Target, a bacterial winged helix-turn-helix domain-containing protein: MQERIGYTAGNIWDYLSQNGEATSNRLKTALKENDKAISLALGWLARENKIEFVKEGRSQLIRLKT

Starting binder, an antibody Fv: VH: EVQLVESGGGLVQPKGSLKLSCATSGFTFSDFIMHWVRQAPGKDLEWVARIFKKSVDYATYYAASVKDRITISRDDSQSMLYLEMNSLRSEDTAMYYCVRNSAKGQGQALQFWGQGTTLTVSS VL: EIQMTQTTSSLSASLGDRVTISCRASQDIGYNVNWYQQQPDGAVKLLIYYADNLHSGVPSRFSGSGSGTDYSLTITNLEQEDIATYFCQQKGGFTYTFGGGTKLEIK

Computed backbone of the complex, before any changes:
């Protein structure tokens, strides 16, 4: 389980580093992952202090910490 | 036209050091993640390292087989990629390719490859 | 580290044939597989990304499929220029790994 979560976390990190900020729905579509996999991986990255969540209107954007 | 030209290969003794260079042109170098990939004679391709863009503080990642012995770096002002290798071993003998990542929005793939430069570690 | 296995190291086929090259991942990696062609002179180019997306400029006779742990590259209507070694590659996590390659020869 941890290996799979870390794998998806790396893919999210790569996507954000290449493409800029995104919603979780965009990450699901771009990475071809389900909600559970994305949420667990976002939790991993957040605990590692690698991402932040930014609210824009009713949407939540995920972006890399500088 | 995208061009990636590796140089700096040659014959070195075990435990020696070498710095490979990759001169790039035909694209905005600072916009791309860059990689090194190697191939020992008659063997598989092996991803070695990657370096990210300035926006993520030039983050780097390495294959476990080379961690702590190599350093990937870049000079965006000169459009140059580098690979510094120390404590060389016979298994480091390979053709080394400079590789540009795909553009944003096109997935993560090793899109453009140079011609390679050969490193031989004498036995 | 994720292992990528191409059990067929070499393959012979005739012009006009359809061939399928297989690749297996040591764990579920979803669609995180790319395919590359290495020419006999050593030149490498991207064919397929994300398991089934054809890279720009690659002939439509190339296609990719699979998910989970089992992946395939299919080439139809083989041409002389298709003499090459084909590599799968997992592109996830923080490190990348290649399969051992499948050398295709035209007989």

The site was mostly helical. In the starting complex, the heavy chain covered the target's Trp13, Asp14, Ser17, Gln18 and Asn19, with heavy Arg50 forming a salt bridge to Asp14. The light chain surrounded Tyr7 and reached Ala30, Leu31 and the loop residue Lys32. Here binder residues are labelled heavy or light and numbered sequentially along each chain, and unlabelled residues belong to the target. All structures and effects on binding were computed, and none was measured. Each mutant was compared with the template, the best design up to that point.

The first mutant changed heavy serine 55 to asparagine and gave a predicted gain. The serine, in CDR-H2, had only grazed Ser17, whereas the asparagine formed a hydrogen bond to that residue's backbone. The longer amide side chain probably supplied the reach that the hydroxyl lacked. This mutant became the template.

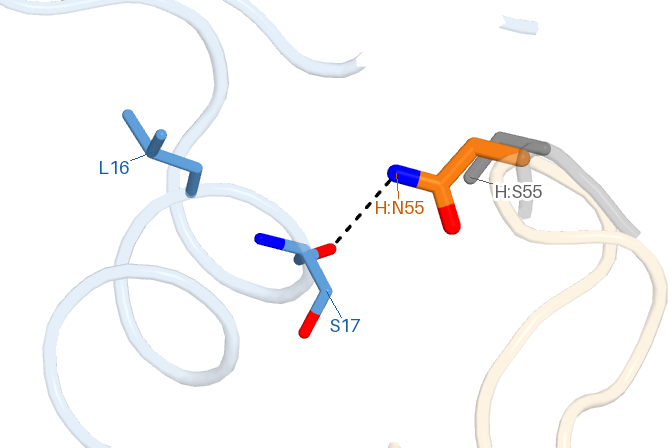
Heavy serine 55 to asparagine beside Leu16 and Ser17, with the old side chain gray, the new one orange and target residues blue. Here and below, any dashes link polar atoms that lie close in one sampled model; the text counts only contacts that most of the models share.

Changing light tyrosine 50 to phenylalanine and light glycine 93 to arginine ranked higher. In CDR-L2, a backbone hydrogen bond to Lys32 gave way to a ring resting against Ala30, Leu31 and Lys32, a suitable surface for a nonpolar group. In CDR-L3, the glycine had bonded to Asn11. The arginine lay along Gly10, Trp13 and Asp14 and bonded to Asp14 through its backbone, although it approached the like charge of Lys50. Either mutation could have been responsible, and both were carried forward.

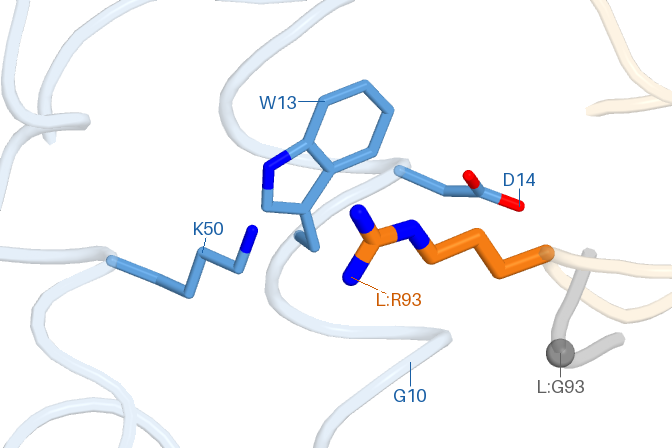
Light glycine 93 to arginine near Gly10, Trp13, Asp14 and Lys50, with the old binder superimposed on the new pose.

Light phenylalanine 50 to methionine, light aspartate 52 to glycine and light arginine 93 to lysine together produced a large predicted loss. The mutant could not be placed reliably on the target, so its contacts were unknown. It lacked both the ring beside Leu31 and the carboxylate that had paired with Lys32, which may have loosened this edge of the interface. The template was retained.

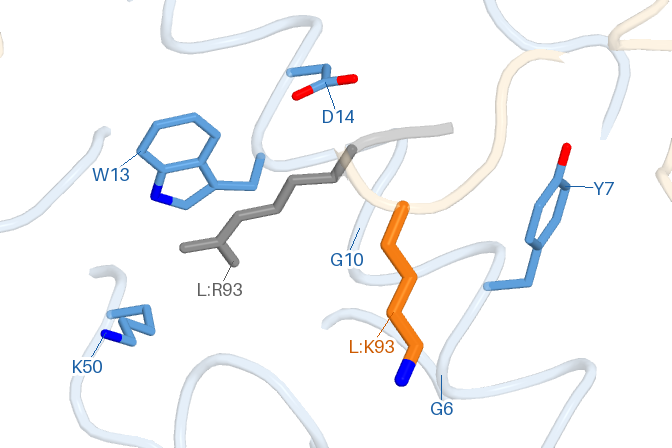
Light arginine 93 to lysine near Gly10, Trp13, Asp14 and Lys50, with the mutant superimposed on the earlier pose.

A mutant combining heavy alanine 59 to threonine, light phenylalanine 50 to leucine and light glycine 92 to asparagine ranked level with the template and was set aside. The threonine made fuller contact with Trp13, but the leucine exchanged the ring's packing for a backbone hydrogen bond to Lys32, and the asparagine only brushed Tyr7. CDR-H3 also lost backbone bonds to Gln18 and Asn19. These effects may have cancelled.

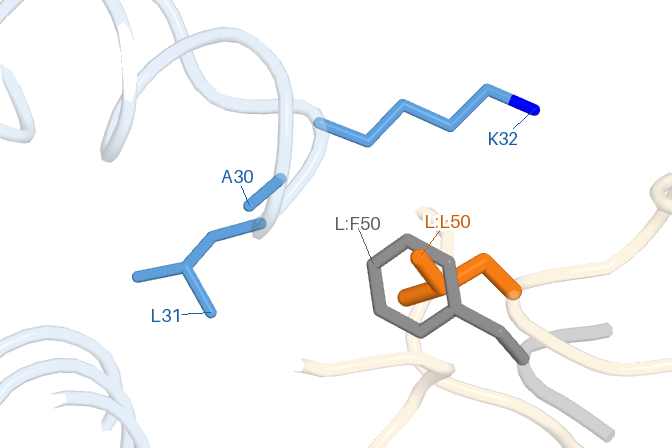
Light phenylalanine 50 to leucine beside Ala30, Leu31 and Lys32.

Heavy serine 102 to lysine, heavy glycine 105 to lysine and light aspartate 28 to asparagine gave a predicted loss and were discarded. Heavy position 102 kept its bond to Gln18, which used the backbone. Heavy Lys105, also in CDR-H3, lost the glycine's bond to Asn19, while the neutral light Asn28 in CDR-L1 gave up a salt bridge with Arg4. Either change could have contributed.

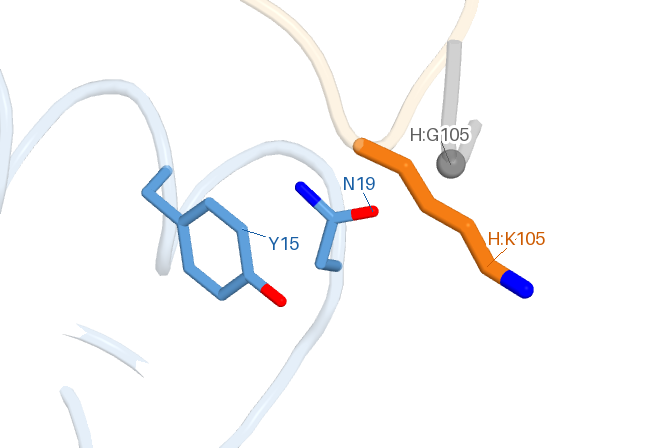
Heavy glycine 105 to lysine near Tyr15 and Asn19.

The next mutant carried heavy lysine 53 to methionine, light asparagine 32 to serine and light arginine 93 to glycine, and it ranked lower. The methionine settled against Gln18, and the serine still touched Tyr7. The glycine bonded to the Tyr7 backbone but left the arginine's surface on Gly10, Trp13 and Asp14 uncovered. CDR-H3 again lost bonds to Gln18. No single cause could be assigned, and the template stood.

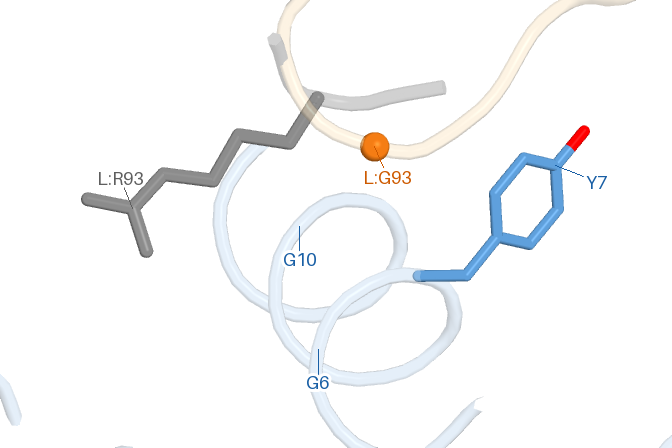
Light arginine 93 to glycine near Gly6, Tyr7 and Gly10, with the old binder superimposed on the new pose.

Light isoleucine 29 to valine with light tyrosine 31 to tryptophan also brought a predicted loss. Both CDR-L1 positions kept their partners, Tyr7 and Lys32 respectively, and the valine added a backbone bond to Tyr7. Light Arg93 slipped off Trp13, but the contacts offered no clear explanation. Neither mutation was kept.

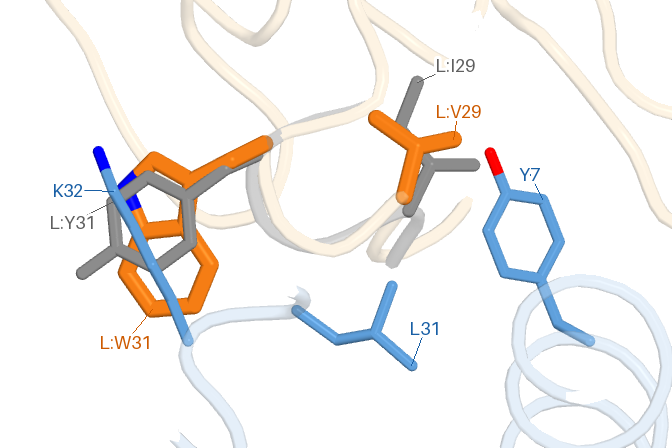
Light isoleucine 29 to valine and light tyrosine 31 to tryptophan, with Tyr7, Leu31 and Lys32.

Pairing heavy glutamine 108 to asparagine with light arginine 93 to glycine left the ranking essentially unchanged. The glutamine had leaned on Gln18, and the shorter amide formed hydrogen bonds to both Asp14 and Gln18. The glycine made only slight contact with Tyr7 and Asn11. The arginine thus appeared dispensable, at least alongside heavy Asn108, but the template was not replaced.

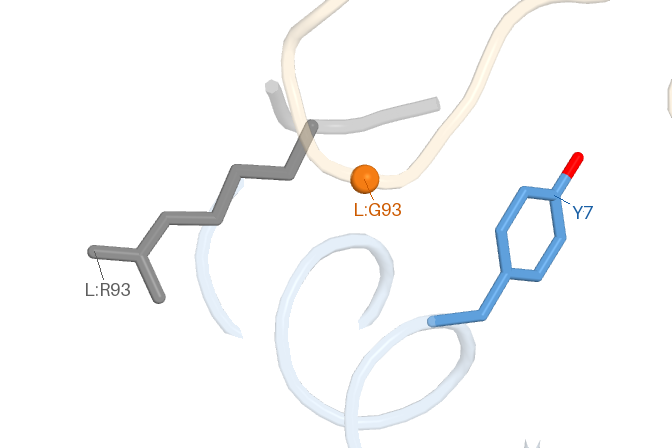
Light arginine 93 to glycine near Tyr7, with the old binder superimposed on the new pose.

Light glycine 92 to tyrosine, made alone, ranked lower and was dropped. The new ring lay against Tyr7, which the glycine had scarcely touched, but light Ile29, light Asn32 and light Gln90 all lost their hold on that residue. In this template, the added bulk seemed to displace more than it supplied.

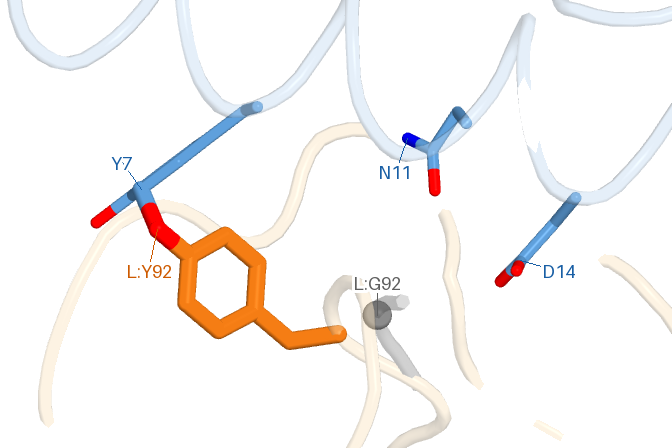
Light glycine 92 to tyrosine among Tyr7, Asn11 and Asp14.

Combining heavy phenylalanine 52 to glutamate, light tyrosine 31 to tryptophan and light phenylalanine 50 to leucine caused a large predicted loss. The glutamate still touched Trp13 and bonded to Ser17, but it put a negative charge beside Asp14 where an aromatic ring had been. The tryptophan stayed on Lys32, and the leucine no longer covered Ala30 or Leu31. Charge repulsion was a plausible cause, although both light mutations may have added to it. The mutant was rejected.

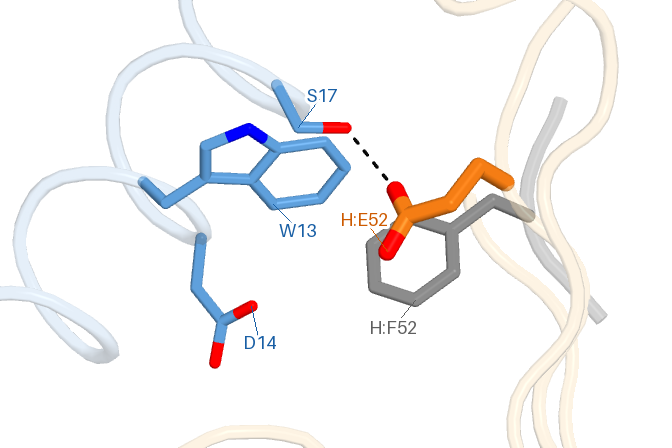
Heavy phenylalanine 52 to glutamate beside Trp13, Asp14 and Ser17.

For light glycine 92 to arginine, the result was a predicted loss. The arginine reached Tyr7 and formed a salt bridge with Glu33, yet it came close to the positive Arg4. It also cost the same light-chain contacts with Tyr7 as the tyrosine had, which again suggested crowding. The glycine was retained.

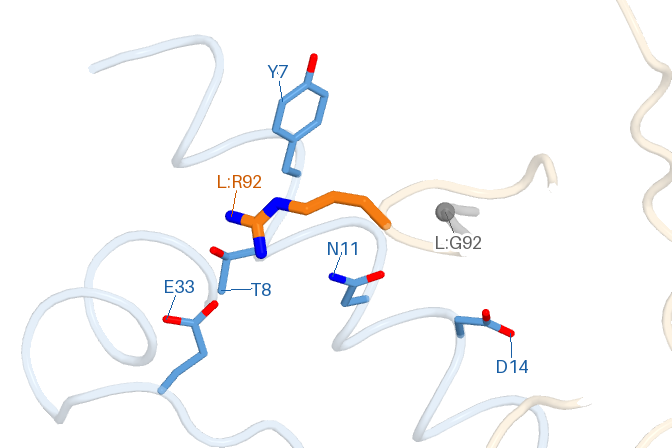
Light glycine 92 to arginine with Tyr7, Thr8, Asn11, Asp14 and Glu33.

Heavy glycine 105 to leucine, light glutamine 27 to phenylalanine and light aspartate 28 to serine ranked below the template and were not adopted. The phenylalanine improved contact with Glu3 and Tyr7. However, the leucine found no lasting partner, and the serine hardly reached Arg4. As in the earlier mutant at heavy 105 and light 28, the Asn19 bond and the Arg4 salt bridge disappeared together, so their importance could not be separated.

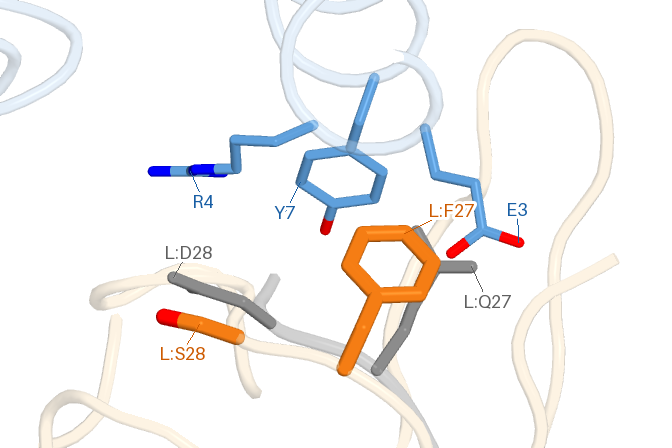
Light glutamine 27 to phenylalanine and light aspartate 28 to serine near Glu3, Arg4 and Tyr7.

Heavy lysine 53 to methionine with heavy serine 102 to alanine yielded a predicted gain. The lysine had only skimmed Ser17 and Gln18, whereas the uncharged, flexible methionine fitted against both. The alanine preserved the backbone bond to Gln18. Heavy Ile33 and heavy Phe52 gained contacts, and better packing may have outweighed the loss of other CDR-H3 backbone bonds. The pair entered the template, although the methionine's earlier appearance in a lower-ranking mutant cautioned against crediting it alone.

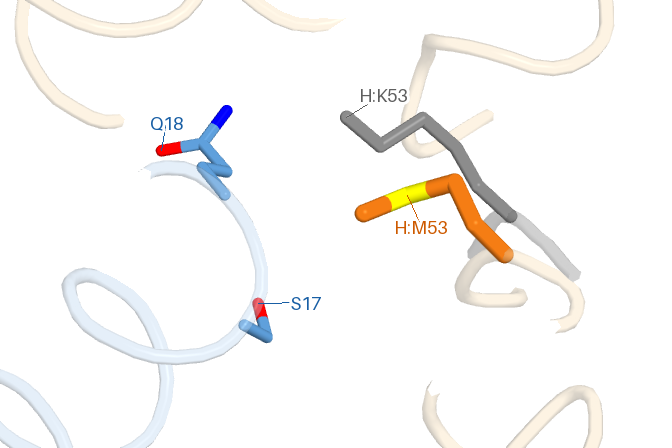
Heavy lysine 53 to methionine beside Ser17 and Gln18.

Light glycine 92 to tyrosine, light arginine 93 to glycine and light phenylalanine 94 to arginine together ranked higher and formed the new template. The tyrosine again lay against Tyr7, and this time only light Ile29 lost its contact. The glycine removed an arginine that had shifted to Gly6 and Gly10, paired with Glu48 but still near Lys50. Neither residue at light position 94 engaged the target consistently. A flexible neighbor may have let the loop accommodate the tyrosine, but the heavy chain had also changed since that mutation was tried alone.

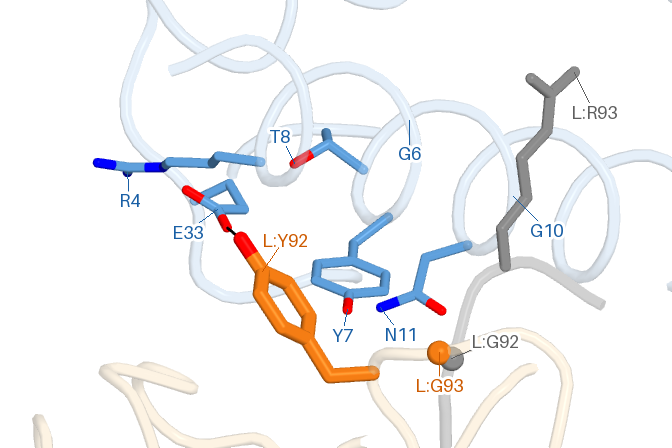
Light arginine 93 to glycine and light glycine 92 to tyrosine near Gly6, Tyr7, Gly10 and Asn11.

Heavy lysine 104 to histidine with light asparagine 32 to tyrosine made no appreciable predicted difference. The histidine bonded to Asn19, which the lysine had hardly touched. The tyrosine traded a hydrogen bond to Asn11 for packing there, and bonded to Glu33 and the Leu31 backbone. New polar bonds may only have repaid the cost of displacing water, and the template was kept.

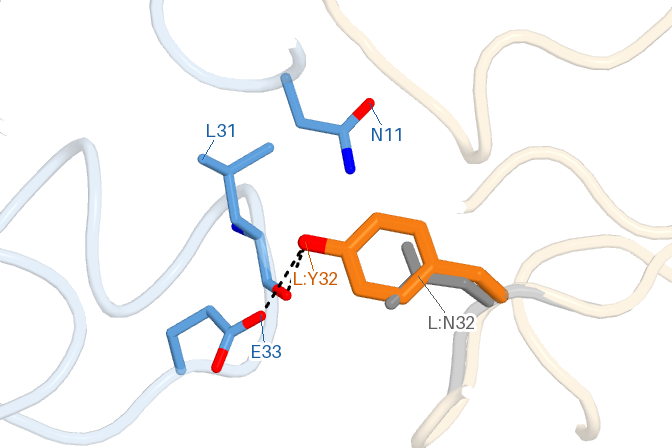
Light asparagine 32 to tyrosine with Asn11, Leu31 and Glu33.

The best design therefore carried heavy Met53, Asn55 and Ala102 and light Phe50, Tyr92 and Arg94, with light position 93 restored to glycine. It showed a large predicted gain over the start, and its interface was modelled with confidence.

Final binder: VH: EVQLVESGGGLVQPKGSLKLSCATSGFTFSDFIMHWVRQAPGKDLEWVARIFMKNVDYATYYAASVKDRITISRDDSQSMLYLEMNSLRSEDTAMYYCVRNAAKGQGQALQFWGQGTTLTVSS VL: EIQMTQTTSSLSASLGDRVTISCRASQDIGYNVNWYQQQPDGAVKLLIYFADNLHSGVPSRFSGSGSGTDYSLTITNLEQEDIATYFCQQKYGRTYTFGGGTKLEIK

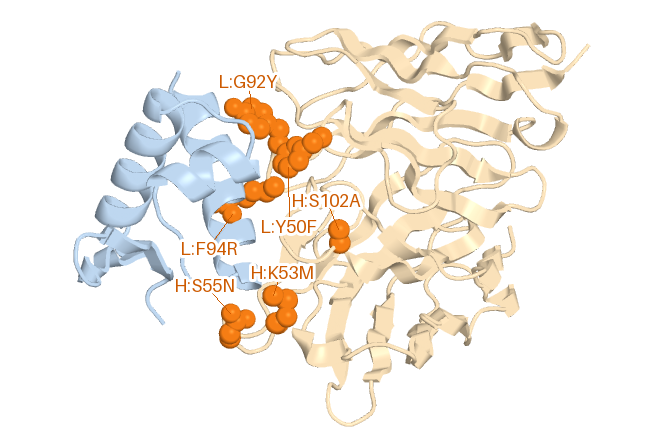
The final complex, with the target pale blue, the binder pale orange and side chains that differ from the start as orange spheres.

Against this target, the predictions favored nonpolar cover over Trp13, Ser17 and Gln18, provided by aromatic heavy Phe52 and by heavy Ile33, Met53 and Val56. Polar groups completed that patch: heavy Gln108 and the backbone of heavy Ala102 bonded to Gln18, and heavy Asn55, the only gain traced to a single mutation, bonded to the Ser17 backbone. Asp14 was matched by positive heavy Arg50 and light Lys91, and Asn11 by the same lysine and the amide of light Asn32. The region from Ala30 to Lys32 suited rings at light positions 31 and 50 and a carboxylate at light 52. Tyr7 accepted light Ile2 and light Tyr92, the latter only alongside other mutations.

The predictions argued against an acid beside Asp14, against stripping both the ring and the carboxylate from around Lys32, and against replacing heavy Gly105 and light Asp28 together, although each warning came from combined mutations. They also disfavored adding bulk at light position 92 on its own, where it displaced existing contacts with Tyr7.